A phenylalanine set between two prolines marks a loop on the target, a phage head closure protein from Herbaspirillum. Beside it, strands offer small hydrophobic side chains and a patch of mixed charges. All structures and binding outcomes here come from calculation, with no experiment behind them.

Target sequence: MRAGKLNQRITIQSRSAANDSVGQRVLVWSEFARIWSDVRLQNGKGVVTAGREAGVIAGSMRIRPRSDLSSDMRILWGGQIFDIKAIVPFPDGMRDCMDLVVESGANNG

Starting minibinder: SISDEEYAEYLYNLIDKYAGDPNIVLIALDRLKDFYKDMPIRYRNVRIYLEIIKERKKKGEPLDIKSIREEFEKRAKEEEQ

This is the structural model for those sequences.
Amino acid sequence: MRAGKLNQRITIQSRSAANDSVGQRVLVWSEFARIWSDVRLQNGKGVVTAGREAGVIAGSMRIRPRSDLSSDMRILWGGQIFDIKAIVPFPDGMRDCMDLVVESGANNG
Amino acid sequence: SISDEEYAEYLYNLIDKYAGDPNIVLIALDRLKDFYKDMPIRYRNVRIYLEIIKERKKKGEPLDIKSIREEFEKRAKEEEQ
Repeated sequence: MRAGKLNQRITIQSRSAANDSVGQRVLVWSEFARIWSDVRLQNGKGVVTAGREAGVIAGSMRIRPRSDLSSDMRILWGGQIFDIKAIVPFPDGMRDCMDLVVESGANNG
Repeated sequence: SISDEEYAEYLYNLIDKYAGDPNIVLIALDRLKDFYKDMPIRYRNVRIYLEIIKERKKKGEPLDIKSIREEFEKRAKEEEQ
């Protein structure tokens, strides 16, 4: 099975070094990529709801394969910030996609 | 790309790494269930674990591996008769 329908736009951010006005190194979030994804949240809906119970939402974001992502990046989607908990490649028989396992409500940033 | 065995091992290692986080465990198990869709015994086993962990999450109970395995064995026997 190929990648699902990649119809959701996600923004991937990384921390990068920048120098302040006195040359001190600081880390800031900046856009790394904007790509298409098939987003599946743990309740099976594409709608992000801030629940009264936990406020934590986990899901998988399926994308085309790439080798330049790391788990210290984060994702913006649906007005929410998601941490990347794992980057899971697919086996050859499932073809050219990979899953990002994500969770909102924590930014270990 | 990776082999089928490496894919399943990756998901099991994810479950081990995040054993205290039911949200991550449920995502990994859901992926394993889809992966085993044509392997009826493995599919059933993953489904039973999914049910148990969903119930524990709903009740706010921690994921105690020993008690989860005991409940799994009980339910698996009930389905086999």

The binder's first helix lies along target residues Lys85 to Pro91, and its second crosses the strands near Ser60 and Val101. Substitutions are always in the binder, and the residues they contact are the target's. Each mutant is built on the best design so far and compared with it.

The first mutant is p.Arg31Glu, in helix 2. Arg31 hydrogen-bonds to Ser60 and forms a salt bridge with Asp99, despite the like charges of Arg40 and Arg62 nearby. Predicted binding is weaker. The mutant cannot be placed reliably on the target. Glutamate might seem suited to those arginines, but it is shorter and would probably repel Asp99.

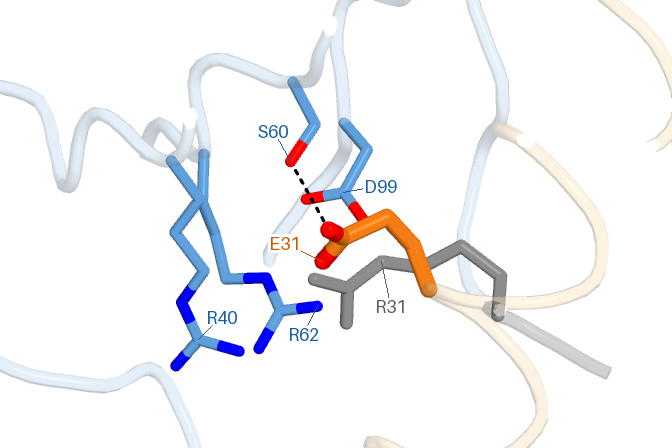
p.Arg31Glu near Arg40, Ser60, Arg62 and Asp99, with the old side chain gray, the new one orange and target residues blue. Only one of the repeated predictions is pictured each time, with dashes for its possible hydrogen bonds; the text goes by what most predictions agree on, which may be fewer bonds.

In the N-terminal loop, p.Ser3Thr replaces a serine that only grazes Pro91. The substitution is predicted to be harmless, with no gain. Threonine grazes the same proline, so its extra methyl seems to find little use, and serine stays.

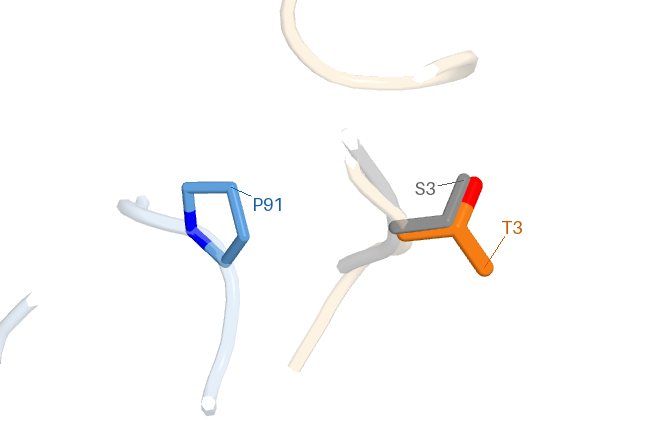
p.Ser3Thr beside target Pro91.

Leu14, in helix 1, rests against Ala86 and is the site of p.Leu14Ile. Predicted binding is essentially unchanged. Isoleucine keeps the contact, suggesting that either hydrophobic shape fits. Leucine is retained.

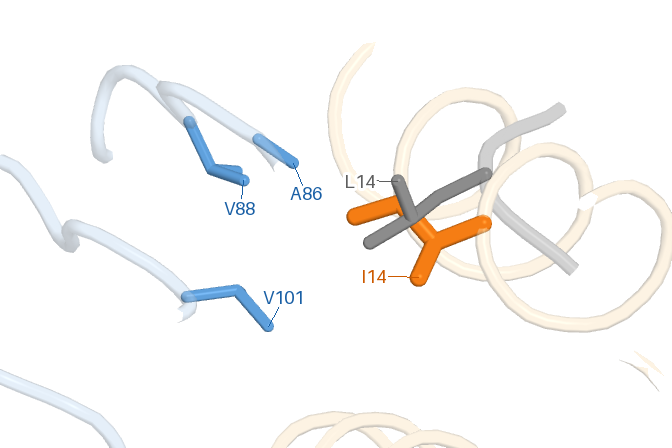
p.Leu14Ile with target Ala86, Val88 and Val101.

p.Asp4Glu lengthens a helix 1 side chain that just brushes Pro91. This is computed to be neutral and is not kept. Glutamate reaches Pro91 and Met94, but binder Tyr10 loses touch with Pro89, perhaps cancelling the gain.

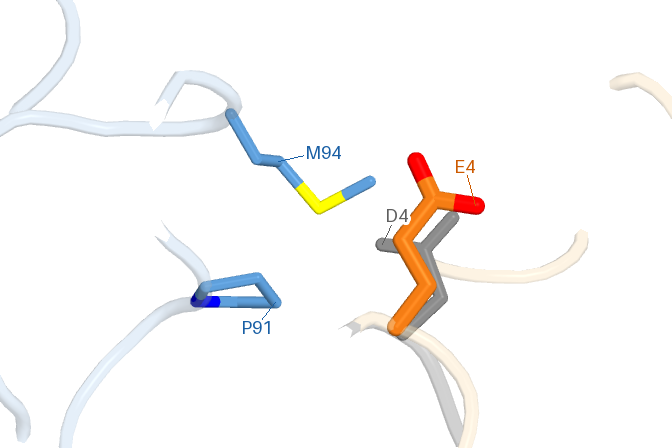
p.Asp4Glu with target Pro91 and Met94.

In helix 2, p.Ile24Gln alters a residue lying against Lys85, Val101 and Glu103. The substitution is expected to reduce affinity. No dependable binding arrangement emerges. A polar amide is probably a poor cover for Val101 and the hydrocarbon stem of Lys85.

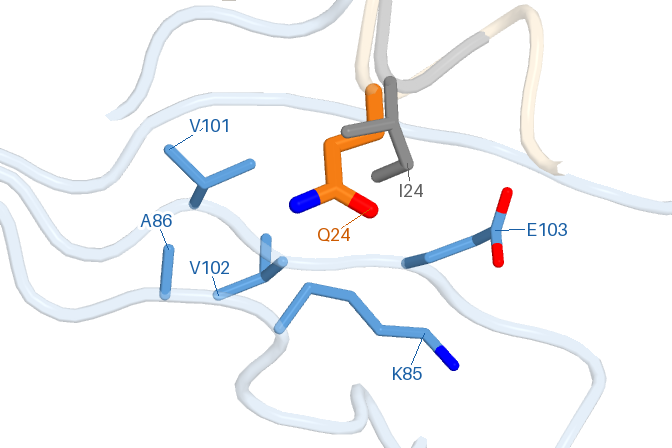
p.Ile24Gln laid onto the earlier design's pose, near Lys85, Val101 and Glu103.

p.Tyr10Phe removes a helix 1 hydroxyl. Tyr10 hydrogen-bonds to the Ile87 backbone and leans on Val88 and Pro89. The change is predicted to boost binding, and this becomes the best design so far. Phenylalanine lies against all of Ile87, Val88 and Pro89. The binder shifts, separating its Ile24 from Glu103 and its Asp34 from Arg40. Giving up the hydrogen bond may let the ring settle better in this particular arrangement.

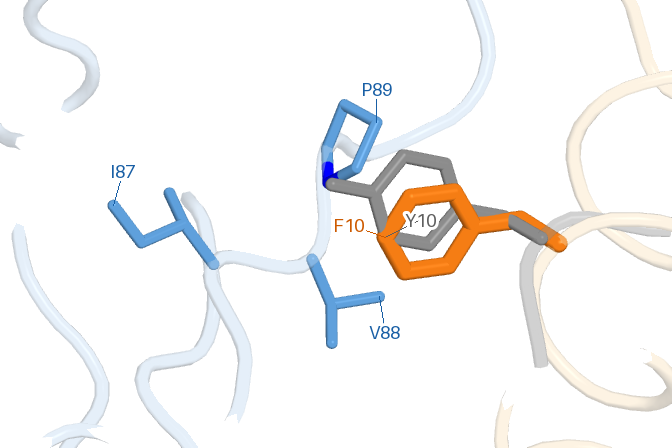
p.Tyr10Phe with target Ile87, Val88 and Pro89.

The binder's Gly60, in a loop, makes glancing contact with Val48 and is replaced in p.Gly60Asn. Predicted binding hardly moves. Asparagine finds no lasting partner, as might be expected at the fringe of an interface, and glycine stays.

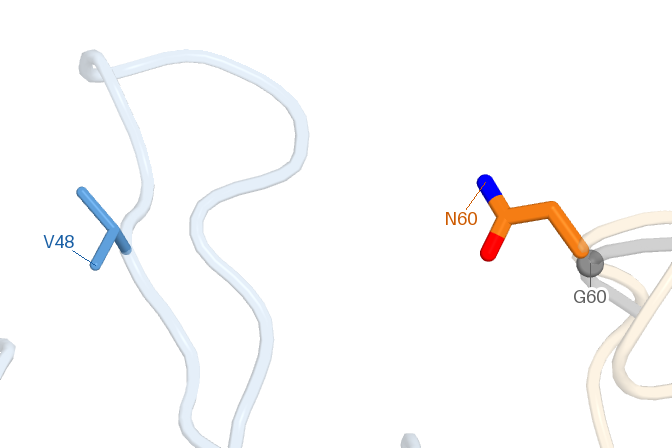
Binder substitution p.Gly60Asn near target Val48.

p.Phe35Arg changes a helix 2 residue that has no consistent contact with the target. Predicted binding is much stronger, and the substitution is carried forward. Arginine lies against Phe90 and forms a salt bridge with Asp96. The binder moves again: its Arg31 gains a salt bridge and a hydrogen bond to the backbone of Asp38, and its Ile2 meets Pro91, while contacts with Asp92, Ala86 and Ala58 are lost. A long, flexible chain with a polar tip seems to suit an aromatic ring surrounded by charges, though the repositioning may share the credit.

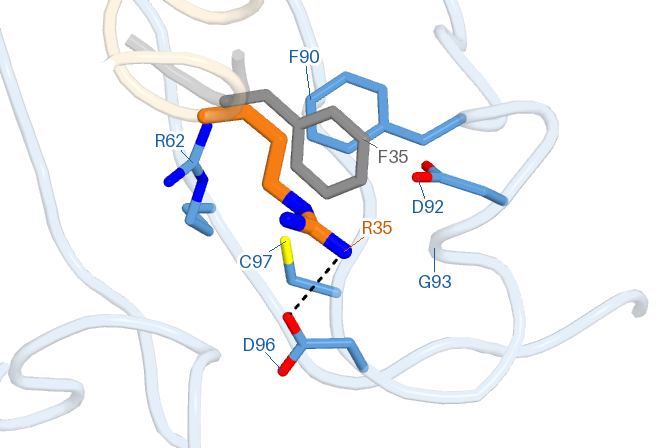
p.Phe35Arg with the old binder laid onto the new pose, near Arg62, Phe90 and Asp96.

One mutant combines p.Tyr7Leu, p.Ala28Asp and p.Leu32Met. Tyr7 in helix 1 skims Pro91; in helix 2, Ala28 lightly meets Val88 and Val101, and Leu32 sits against Phe90. The set is computed to be highly unfavorable. Its position on the target is uncertain. An aspartate pressed toward valines is a plausible culprit, but the substitutions cannot be judged separately.

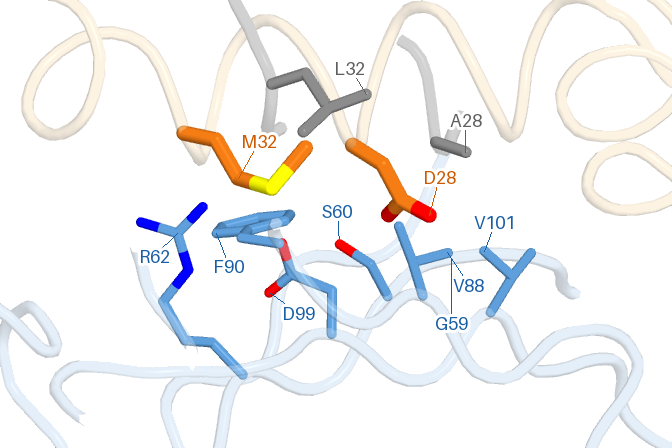
p.Leu32Met and p.Ala28Asp laid onto the earlier design's pose, near Val88, Phe90 and Val101.

Next, p.Phe10Tyr, p.Asn23Met and p.Arg31Tyr come together. Phe10 now touches Val88, Pro89 and Pro91, and Asn23 in helix 2 hydrogen-bonds to Gln42. Arg31 bridges Asp38 and Asp99, hydrogen-bonds to Ser60 and lies alongside Arg40 and Arg62. The combination is predicted to diminish binding sharply. Tyr10 bonds to the Pro89 backbone and meets Phe90, while Met23 has no steady partner. Tyr31 hydrogen-bonds to Asp99 and touches Ser60, Val88 and Val101. The binder shifts, pulling its Ile24 off Lys85 and Val101. Losing the arginine's network could explain much of this, though no substitution is isolated.

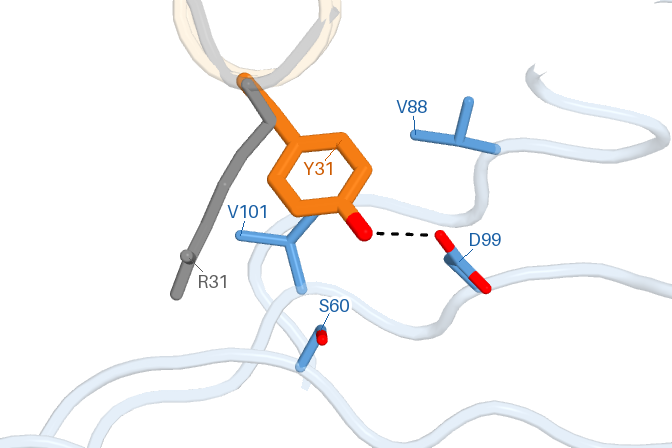
p.Arg31Tyr with the old binder laid onto the new pose, near Ser60, Val88, Asp99 and Val101.

p.Arg31Lys keeps the positive charge on the side chain that links Asp38, Ser60, Arg62 and Asp99. It is expected to reduce affinity greatly. Lysine still bonds to Ser60 and touches Asp99, but the salt bridges vanish, and binder Ile27 leaves Gln42 and Gly59 as the helix moves. Charge alone appears insufficient: arginine's broad, flat guanidinium group can hold several partners at once in a way that a single amine cannot.

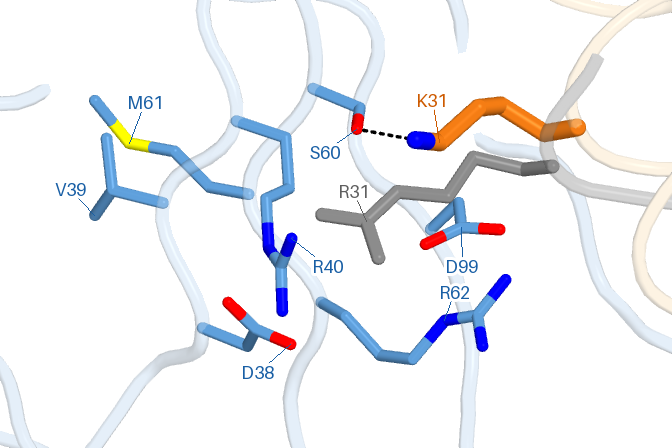
p.Arg31Lys with target Asp38, Arg40, Ser60, Arg62 and Asp99.

Another mutant carries p.Phe10Lys, p.Ile24Met and p.Ala28Arg. Phe10 covers Val88, Pro89 and Pro91, Ile24 covers Lys85 and Val101, and Ala28 lies just within reach of Val88 and Val101. Predicted binding is far weaker. No trustworthy complex is obtained. Long, charged side chains probably sit badly on this largely nonpolar surface, although the blame cannot be divided.

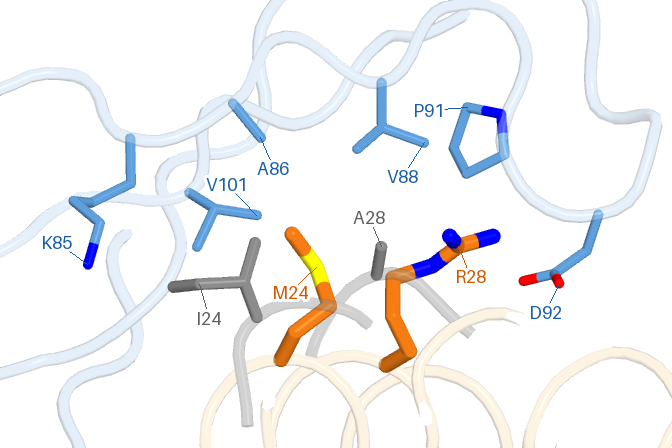
p.Ile24Met and p.Ala28Arg near target Lys85, Val88 and Val101.

p.Phe10Leu, on its own, removes the ring that contacts Val88, Pro89 and Pro91. It is predicted to be harmless but no help, so phenylalanine stays. Leucine touches only Pro91, and binder Tyr7 picks up Phe90 as Arg35 lets go of it. An aromatic ring seems optional here, perhaps because neighbors compensate.

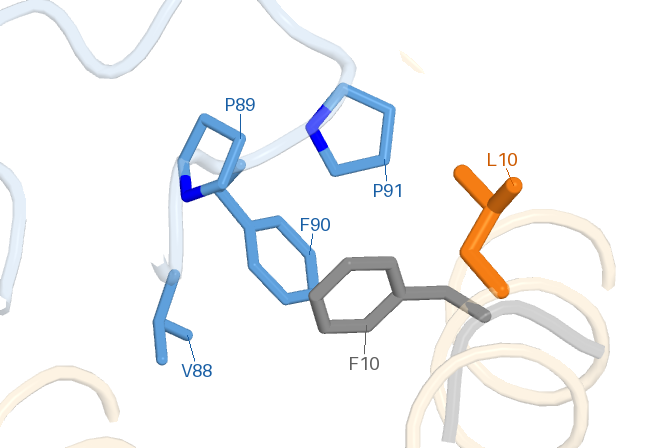
p.Phe10Leu with target Val88, Pro89, Phe90 and Pro91.

p.Arg35Gln takes the charge from the residue that lies on Phe90 and pairs with Asp96. The computed effect is negligible, and arginine is kept. Glutamine holds on to Phe90, hydrogen-bonds to Arg62 and touches Arg95, which binder Tyr36 also reaches. Binder Arg31 loses its bridge to Asp99. The Asp96 salt bridge thus looks replaceable by other polar contacts.

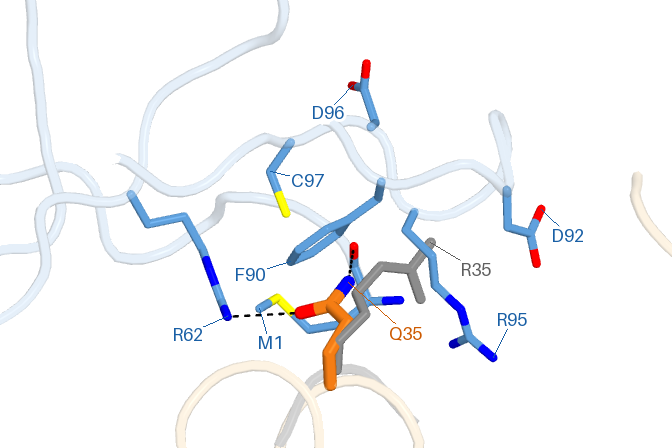
p.Arg35Gln with target Arg62, Phe90, Arg95 and Asp96.

p.Arg35Asn puts a shorter amide in place of the same partner of Phe90 and Asp96. This is predicted to be very harmful. Like glutamine, asparagine bonds to Arg62 and touches Phe90, but it does not reach Arg95. Side-chain length may matter, yet such similar contacts do not explain the size of the drop.

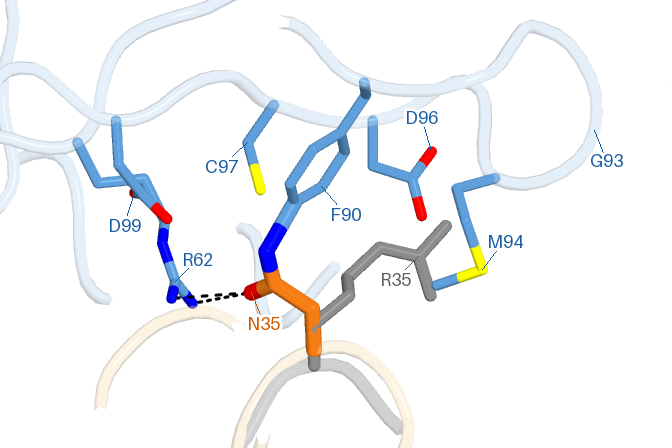
p.Arg35Asn with target Arg62, Phe90 and Asp96.

p.Phe10Tyr appears again, with p.Ile24Val and p.Met39Arg. Phe10 lies on Val88, Pro89 and Pro91, Ile24 lies on Lys85 and Val101, and Met39, in a loop, has no regular partner. Together they are expected to enhance affinity, and all pass into the best design so far. Tyr10 hydrogen-bonds to the Pro89 backbone and rests on Pro91, Val24 keeps isoleucine's contacts, and Arg39 stays unengaged. Binder Ile2 gains a backbone hydrogen bond with Asp92, while Arg31 leaves Asp99. Better anchoring along the target loop is a possible reason, but no one substitution can be credited. Tyrosine's value at position 10 may depend on how the binder sits, since removing its hydroxyl was earlier predicted to help.

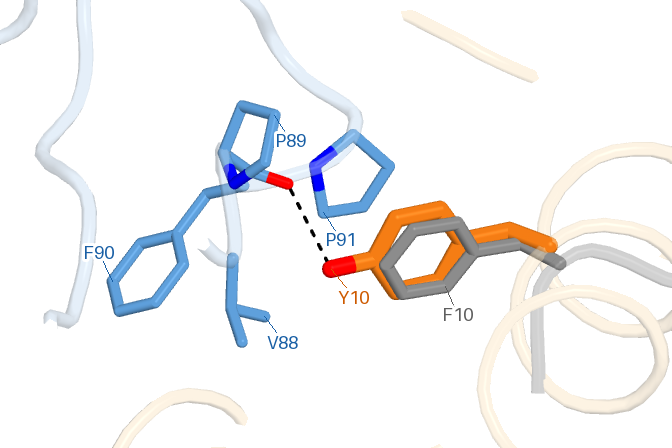
p.Phe10Tyr with target Val88, Pro89, Phe90 and Pro91.

p.Leu32Ala trims a helix 2 side chain that rests on Phe90. Predicted binding stays about level, and leucine remains. Alanine still touches the ring, binder Tyr36 moves from Pro91 to Phe90, and binder Asp34 pairs with Arg62. These adjustments may make up for the missing bulk.

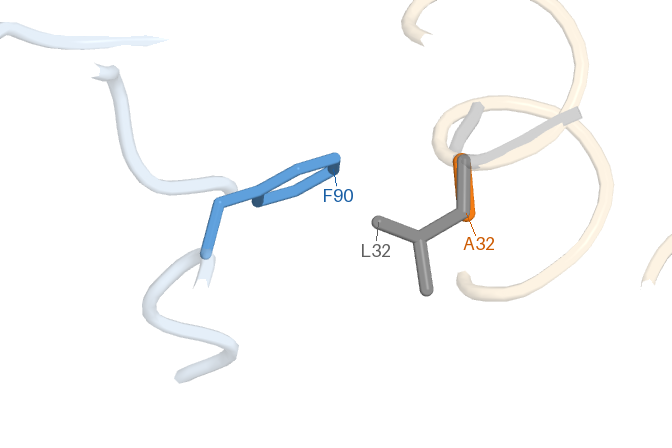
p.Leu32Ala beside target Phe90.

p.Arg31Ile places a branched hydrocarbon where arginine bonds to Asp38, Ser60 and Arg62 and lies against Arg40. The substitution is computed to be unfavorable. Isoleucine touches Ser60 and Asp99 without any polar bond. Binder Leu32 gains Val88, but Leu14 loses it, and Ile2 gives up its bond to Asp92. Packing alone seems unable to replace arginine's polar network.

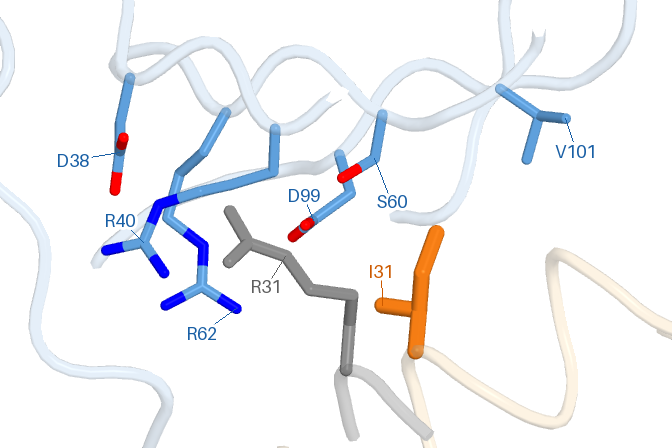
p.Arg31Ile with target Asp38, Arg40, Ser60, Arg62 and Asp99.

The best design overall differs from the start by p.Ile24Val, p.Phe35Arg and p.Met39Arg, with position 10 back at tyrosine. Its interface is modelled with confidence, and its predicted binding is much stronger than that of the starting design.

Final sequence: SISDEEYAEYLYNLIDKYAGDPNVVLIALDRLKDRYKDRPIRYRNVRIYLEIIKERKKKGEPLDIKSIREEFEKRAKEEEQ

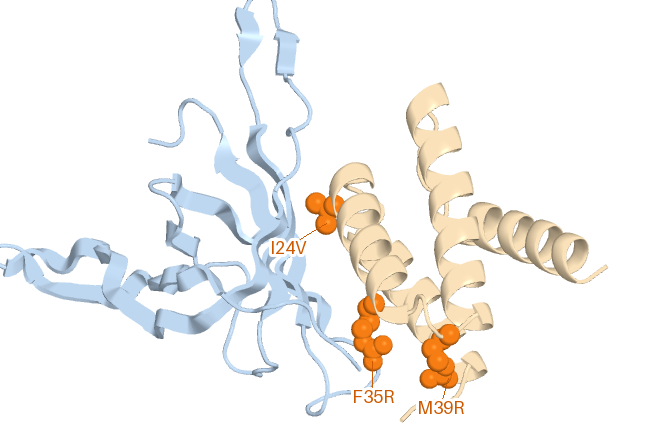
The final complex, with the target pale blue, the binder pale orange and side chains that differ from the start as orange spheres.

On this target, the predictions favor arginine at binder position 31, bonded to Asp38, Ser60 and the Arg62 backbone; its bridge to Asp99 appears dispensable. At position 35 they favor a long polar side chain against Phe90, either arginine or glutamine, over phenylalanine or asparagine.

Around these, the predictions favor mostly nonpolar cover. Position 10 accepts tyrosine, phenylalanine or leucine along the target's Val88 to Pro91 stretch. Isoleucine or valine at 24 lies on Lys85 and Val101, and binder Ile27, never varied, lies on Ala58, Gly59 and Val101. Position 32 tolerates leucine or alanine beside Phe90. The changes tried at binder positions 3, 4, 14 and 60 make little predicted difference.

The predictions argue against replacing Arg31, even with lysine, against shortening position 35 to asparagine, and against glutamine at 24. Charges at 10 or 28 also look risky, though that evidence comes only from combined substitutions.